User: The target is a TetR family transcriptional regulator from Actinomycetota.

Target sequence: MSRDVDERILAAAYELLAERGIGGLTVEAVAERAGVAKTTIYRRYRNSADLATAAIAHFDVDVDAAEQHEDLRDALLAFLIAFGSKLETVGLDVLGTMLVERDDSDALRLHRERVVEPHRERMDVIVRAAQERGQVRADFDGLLALELLVGSFFARHVAGRPMPVEEWARQAVDLLWRGMAP

Starting binder: SELRRRLDKEYEEVRKELFDLADRIAEENPDLTDEEVDRLNQRAAAFVILFHMYLNFEEMAAQ

A model of the two together, with the target as the first chain:
């Protein structure tokens, strides 16, 4: 059974990712830490970036154990805390690669088609349910809310705010929520 | 949960597509340096990570 080997590889990758960020992660370093041959890793993962995404998904315990939230506000807060914590682990340089993409890049086009558009459709369902429950106003754009909240971490980083991620998330959601409330 | 299984399936499909794109670009541009190929792969990972976060929120917010 190869699950023990898989777990060692992913755990080593996650530890190294937290230490060095995605740009500093190498298959060589993971192999050494996990006590496996590089060929064992390459049989399963294309490269260190692929391995990083697998390790992050595997150890994202907040999502795996996350309570479903009855209130959209609570879901937004939980998400923003998790998002900000992940940025501290992965490194802000990951998001920087997306900011420098030209508008016509193939990666950005694929992201819009396969990620953004389906997400918008599912968010529409979520927001309408929240509106029917009286939690948010009828004309509010839920995708815009997420864009503002996610974007706030870039401004926080650039400004050098010493506020902890959880405190920042609470204040950002509180500020936004007064504009979202019925 | 059934929602989690559907989200995991969609995640893996899109992850595959993003890394397939990076591989195709590298194959079509053999003059790229190792550093440039690394940046292509890191770029793909950035989109995958953001997508995973969006799916996590959808699961958290679902009734």
């Amino acid at each position: 059974m190869s699950r023990d080997v898989d777990e060692r590889i992913l755990a080593a990758a996650y530890e190294l990712l937290a230490e060095r960020g995605i740009g500093g992660l190498t298959v060589e370093a993971v192999a050494e830490r996990a006590g496996v041959a590089k060929t064992t890793i390459y049989r399963r993962y294309r490269n260190s970036a692929d391995l990083a995404t697998a390790a992050i998904a595997h150890f994202d315990v907040d999502v795996d154990a996350a309570e479903q939230h009855e209130d959209l506000r609570d879901a937004l807060l939980a998400f923003l805390i998790a998002f900000g914590s992940k940025l501290e682990t992965v490194g802000l340089d990951v998001l920087g690669t997306m900011l420098v993409e030209r508008d016509d890049s193939d990666a950005l086009r694929l992201h819009r088609e396969r990620v953004v558009e389906p997400h918008r459709e599912r968010m529409d369902v979520i927001v309408r349910a929240a509106q029917e429950r009286g939690q948010v106003r009828a004309d509010f754009d839920g995708l815009l809310a997420l864009e503002l909240l996610v974007g706030s971490f870039f401004a926080r980083h650039v400004a050098g705010r010493p506020m902890p991620v959880e405190e920042w998330a609470r204040q950002a959601v509180d500020l936004l929520w007064r504009g979202m409330a019925p | 949960s059934e929602l989690r299984r559907r989200l995991d399936k969609e995640y893996e499909e899109v992850r595959k597509e993003l890394f397939d794109l990076a591989d195709r670009i590298a194959e079509e541009n053999p003059d790229l340096t190792d550093e440039e190929v690394d940046r292509l792969n890191q770029r793909a990972a950035a989109f995958v990570i953001l997508f995973h976060m969006y799916l996590n929120f959808e699961e958290m917010a679902a009734q």

Expert: All structures and binding outcomes here come from computation, not from measurements.

User: The first step is R to E at position 6. Binder R6, in the first helix, makes no lasting contact with the target. Would this edit strengthen predicted binding?

Expert: Yes, it would, and the variant becomes the reference. E6 makes no lasting contact either. Elsewhere, binder A46 and Y54 gain target L95 and L146, while binder N56 loses target V63. The contacts do not clearly explain the gain.

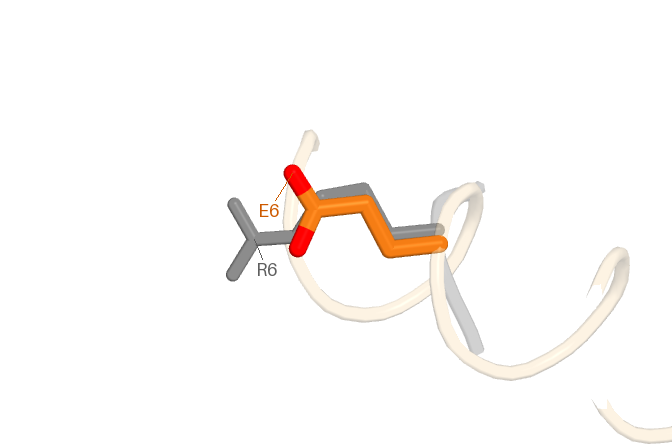
R to E at position 6, with no target residue close enough to draw; close-ups show old side chains in gray, new ones in orange and target residues in blue. These views use one predicted model apiece and draw its polar contacts as dashes; the text goes by what most predictions agree on, which may be fewer bonds.

User: Binder Y54, in the second helix, rests against target H119 and L146. Does Y to W at position 54 weaken predicted binding?

Expert: Yes, greatly. The variant has no reliable placement on the target. The double ring of tryptophan may be too bulky for this space, and Y54 stays.

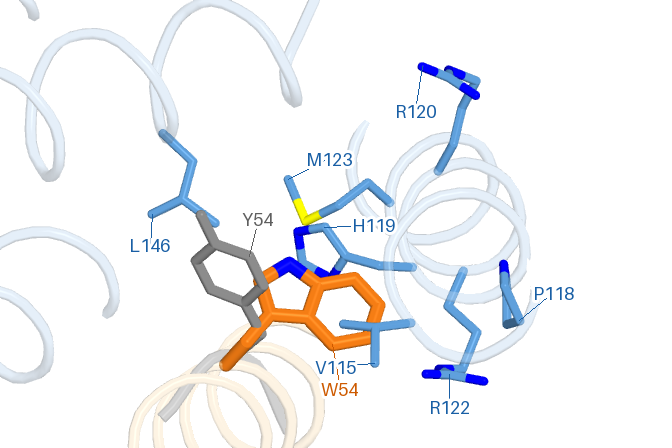
Y to W at position 54, overlaid on the reference pose near target H119, M123 and L146.

User: Binder F51, in the second helix, lies against target V115. Is F to Y at position 51 a predicted improvement on the reference?

Expert: No, it is a large setback, with no dependable bound structure. Tyrosine adds only a hydroxyl, so there may be no room for a longer side chain here.

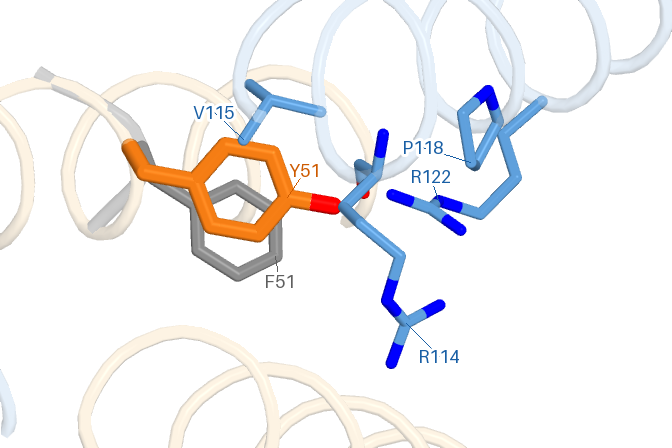
F to Y at position 51, overlaid on the reference pose near target R114, V115 and P118.

User: Binder E10, in the first helix, forms a salt bridge with target R122. State whether E to L at position 10 is predicted to be favourable or unfavourable.

Expert: Strongly unfavourable. L10 finds no stable partner and the binder shifts. Binder E13 and V14 lose target R114, and binder E17 loses target L110. The charge pair probably helps hold this helix in position, which leucine cannot do.

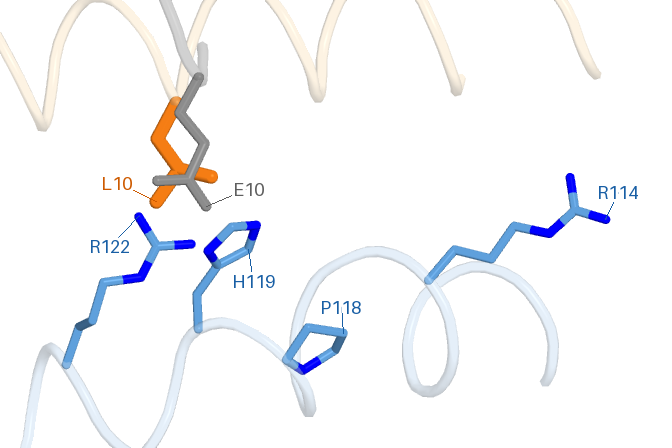
E to L at position 10, near target R114 and R122.

User: In the binder's second helix, M53 contacts target F83 and K86, while N56 grazes target D64 and K86. With M to W at position 53 and N to W at position 56, would predicted binding get stronger?

Expert: No, it would weaken sharply, and the binder's placement becomes uncertain. Two large rings a helical turn apart may crowd the interface, but neither edit can be blamed individually.

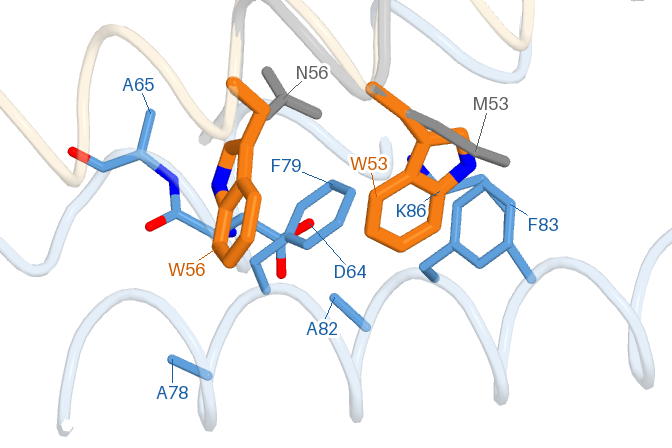
M to W at position 53 and N to W at position 56, overlaid on the reference pose near target D64, F79, F83 and K86.

User: Does M to F at position 53 alone, again beside target F83 and K86, weaken predicted binding?

Expert: No, it is about unchanged, so M53 stays. F53 keeps those partners and adds target F79, while binder L50 loses target F83 and binder A46 loses target L95. A ring seems to fit this partly aromatic patch, but contact gains and losses may cancel.

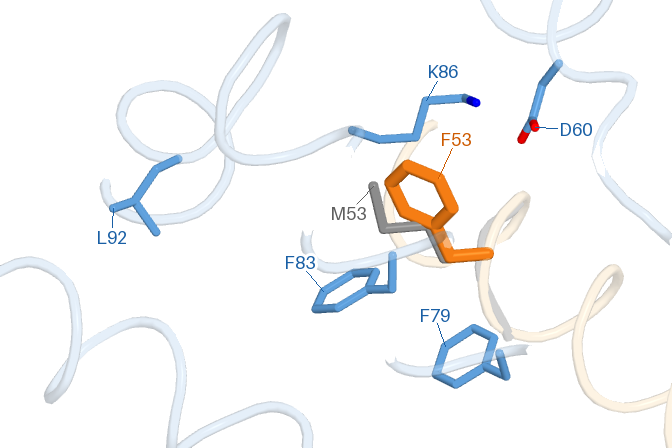
M to F at position 53, near target F79, F83 and K86.

User: Binder L50, in the second helix, touches target F83 and M98. Is L to V at position 50 predicted to improve on the reference?

Expert: No, they are roughly equal, and L50 is kept. V50 touches M98 but not F83. Nearby contacts rearrange, with binder A46 and I49 gaining target T97 and V94, which may make up for the shorter side chain.

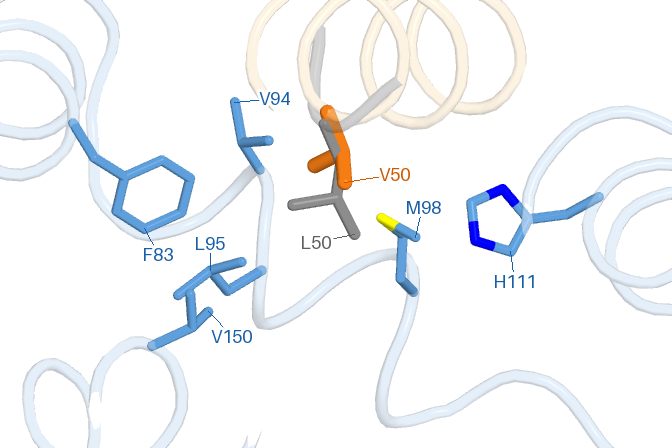
L to V at position 50, near target F83, V94 and M98.

User: Binder F19, in the first helix, nestles against target R46, A49, D50 and T53, with a backbone hydrogen bond to R46. State whether F to R at position 19 is favourable in the predictions.

Expert: It is highly unfavourable, yielding no trustworthy complex. Arginine probably cannot replace the ring's broad packing surface, and it would bring positive charge close to target R46.

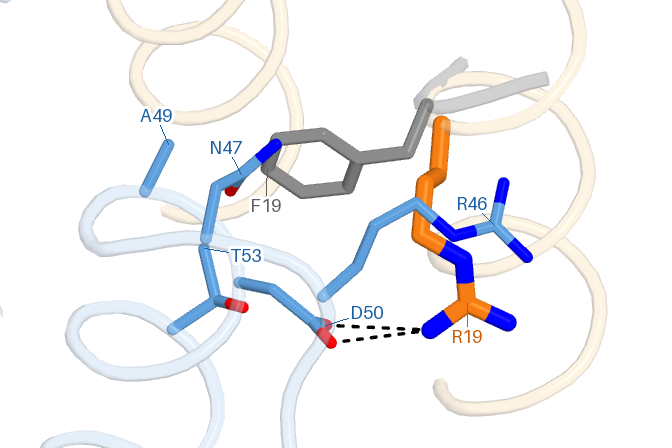
F to R at position 19, near target R46, A49, D50 and T53.

User: Binder L18, in the first helix, contacts target L110, and binder E59, late in the second, brushes target Q68. With L to F at position 18 and E to L at position 59, would predicted binding get stronger?

Expert: Yes, and both edits enter the reference. F18 reaches target H111 as well as L110, while L59 only skims target D64 and Q68. Binder R15 and H52 gain target A54 and I56, though binder A46 and Y54 lose target M98 and L146. The larger ring may fill its space better, but this step cannot separate the edits.

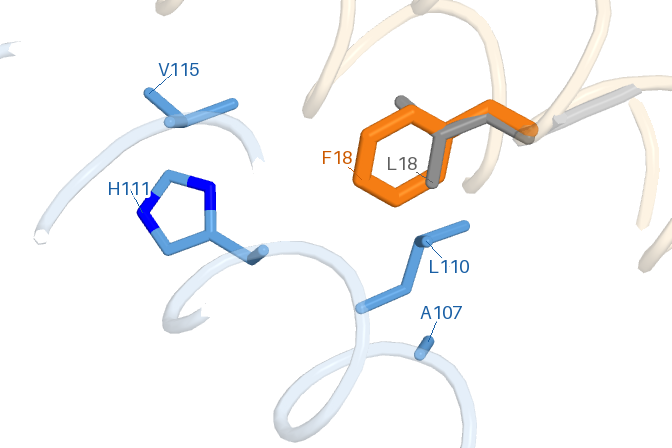
L to F at position 18, near target L110 and H111.

User: Binder A46, in the second helix, sits against target V94 and L95. Does A to G at position 46 weaken predicted binding?

Expert: No, it stays about level, and A46 remains. G46 makes only glancing contact with target V94, L95 and M98, while binder R43 gains target T97. The alanine methyl group seems to contribute little.

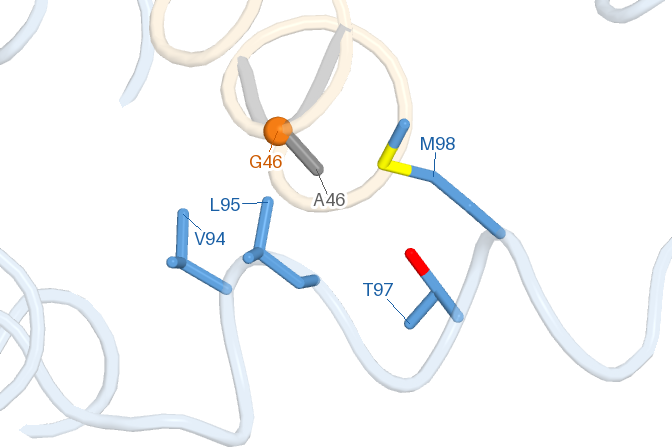
A to G at position 46, near target V94, L95, T97 and M98.

User: Binder F57, in the second helix, is surrounded by target A75, L76, F79, M123 and L146. Is F to Y at position 57 a predicted improvement?

Expert: No, it is comparable, so F57 stays. Y57 keeps those contacts and adds target H119. Unlike position 51, this mostly hydrophobic pocket apparently accommodates the hydroxyl, though without benefit.

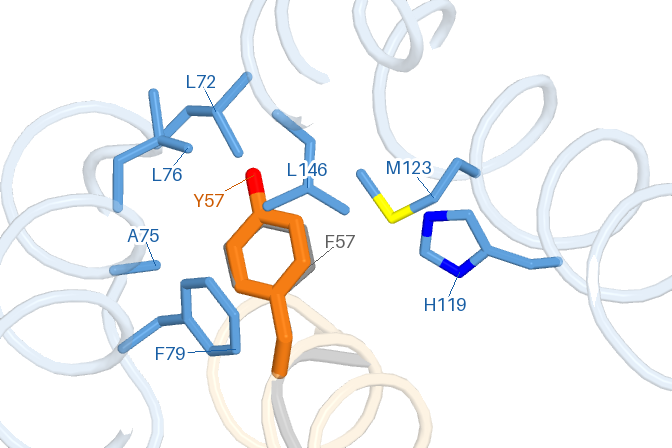
F to Y at position 57, near target L76, F79, H119, M123 and L146.

User: Binder L59 lightly touches target D64 and Q68. State whether L to K at position 59 is predicted to be favourable or unfavourable.

Expert: Neither; it looks neutral, and L59 is kept. K59 just brushes target Q68 and forms no salt bridge. This position seems to matter little, which hints that F18 drove the earlier gain, although F18 is not tested alone.

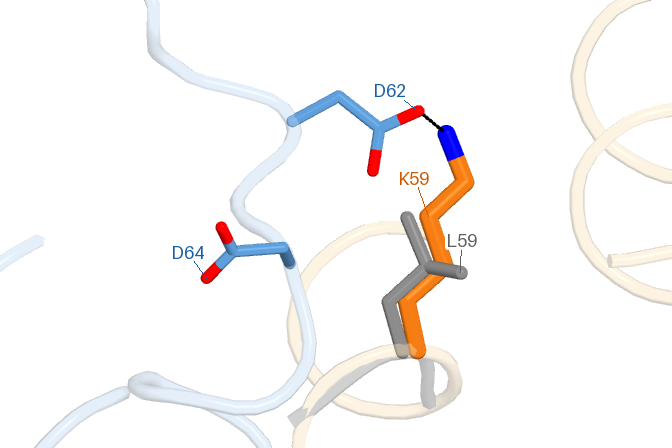
L to K at position 59, near target D62 and D64.

User: Binder D23, in the first helix, forms a salt bridge with target R46. With D to M at position 23, would predicted binding get stronger?

Expert: No, it would stay about the same, so D23 remains. M23 only grazes target R46. The lost bridge may be dispensable because binder D20 pairs with the same arginine.

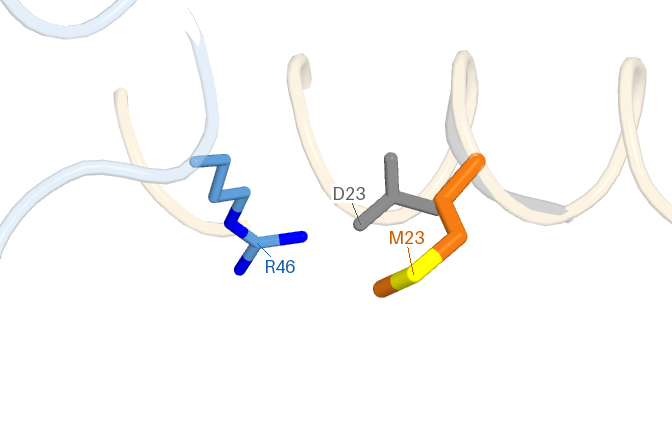
D to M at position 23, near target R46.

User: Does D to R at position 20, replacing that other partner of target R46, weaken predicted binding?

Expert: Yes, it does. R20 puts positive charge beside target R46, and binder R15 loses its hydrogen bonds to target D50 and T53, along with its contact with A54. Turning attraction into repulsion probably costs more than simply removing a bridge.

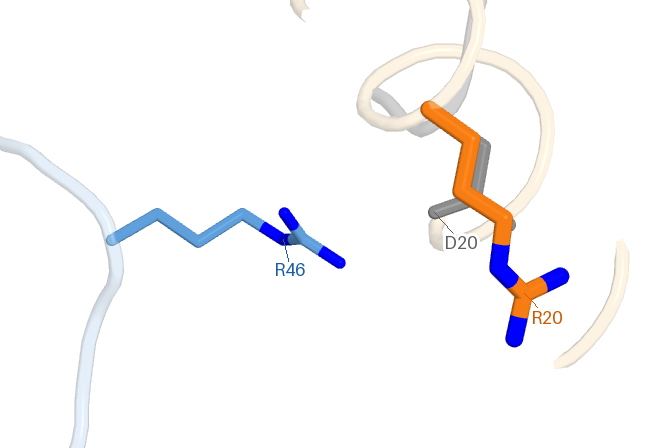
D to R at position 20, near target R46.

User: In the binder's second helix, A45 meets target A49, and L55 skims target R122. Are A to D at position 45 and L to M at position 55 together predicted to improve on the reference?

Expert: No, they are far worse, with no convincing bound arrangement. Aspartate may be unwelcome in a snug spot near target A49 and the acidic D50, but the edit at 55 could also contribute.

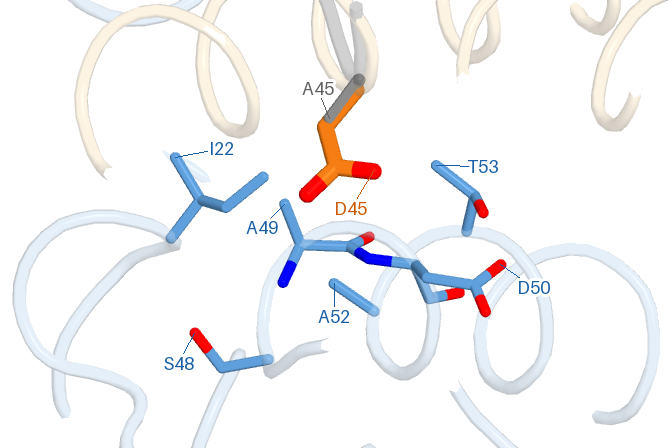
A to D at position 45, overlaid on the reference pose near target A49, D50 and T53.

User: Binder Y11, in the first helix, hydrogen-bonds to the backbone of target T53 and touches A57. Binder M53 contacts target F83 and K86. State whether Y to F at position 11 with M to D at position 53 is predicted to be favourable.

Expert: It is very unfavourable, and the binder cannot be placed reliably. F11 lacks the hydrogen-bonding hydroxyl, and D53 would put a charge into a partly hydrophobic patch. Either or both could be responsible.

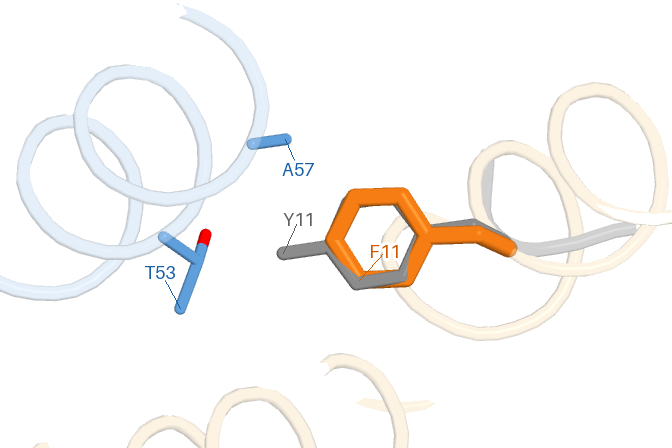
Y to F at position 11, overlaid on the reference pose near target T53 and A57.

User: Binder F51 lies against target V115. With F to H at position 51, would predicted binding get stronger?

Expert: Yes, and this variant becomes the reference. H51 still touches V115, while binder R15 and H52 lose target A54 and I56, so the contacts do not explain the gain. Given the result with tyrosine, a smaller ring may simply fit better.

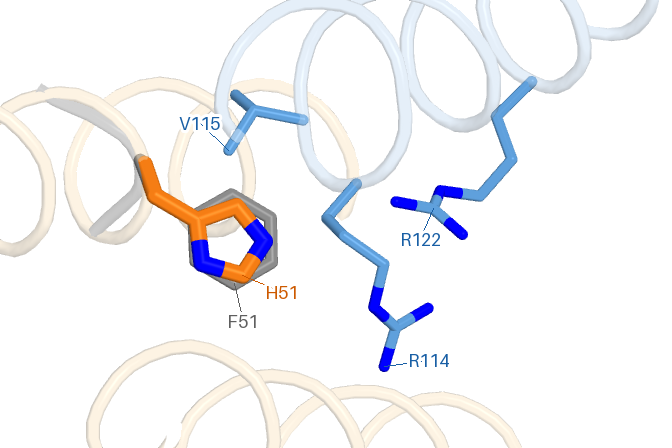
F to H at position 51, near target R114, V115 and R122.

User: In the binder's second helix, F47 contacts target M98, A107, L108 and H111, while N56 hydrogen-bonds to target D60 and touches V63. Do F to L at position 47 and N to R at position 56 together weaken predicted binding?

Expert: Yes, substantially. L47 keeps only target M98 and H111, and R56 merely brushes target D60, V61 and V63. Binder R4 and E10 also lose their salt bridges to target D64 and R122, despite some new contacts elsewhere. An underfilled pocket and a lost hydrogen bond are both plausible causes, and this step cannot distinguish them.

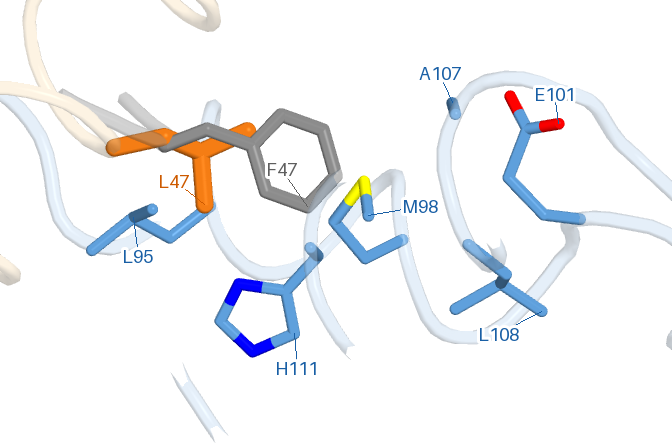
F to L at position 47, near target M98, A107, L108 and H111.

User: Which design is best overall, and what does this target want from a binder?

Expert: The best carries R to E at position 6, L to F at position 18, F to H at position 51 and E to L at position 59. It is predicted to bind far better than the start, with a confidently modelled interface.

Final binder: SELRRELDKEYEEVRKEFFDLADRIAEENPDLTDEEVDRLNQRAAAFVILHHMYLNFELMAAQ

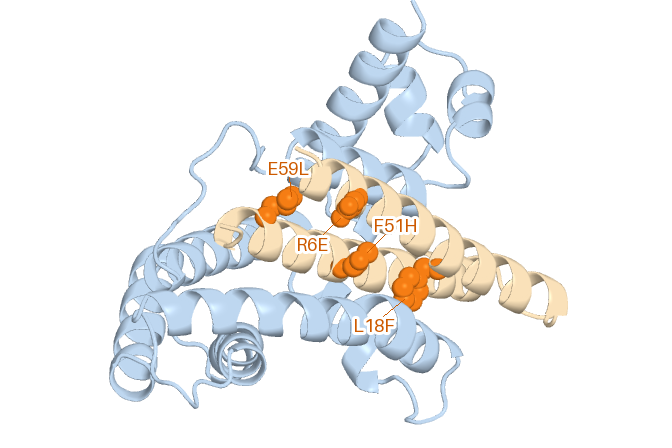
The final complex, with the target in pale blue, the binder in pale orange and side chains that differ from the start as orange spheres.

The predictions favor well-fitted rings on both binder helices: F19 against target A49 and T53, Y54 against H119 and L146, and a compact histidine at 51 against V115. Phenylalanine or tyrosine serves at 57, and methionine or phenylalanine at 53. Binder F18, F47, Y11, A45 and N56 also look worth keeping, though their evidence comes only from paired edits.

They also favor acids facing the target's arginines, especially binder E10 opposite R122 and probably D20 opposite R46. Glutamate at 6 is preferred for unclear reasons, while binder positions 23, 46, 50 and 59 tolerate the edits tried.

On the binder, the predictions argue against tyrosine at 51, tryptophan at 54 or at both 53 and 56, losing the charge at 10, and arginine at 19 or 20. Aspartate at 45 or 53 is also suspect, though neither is tested alone.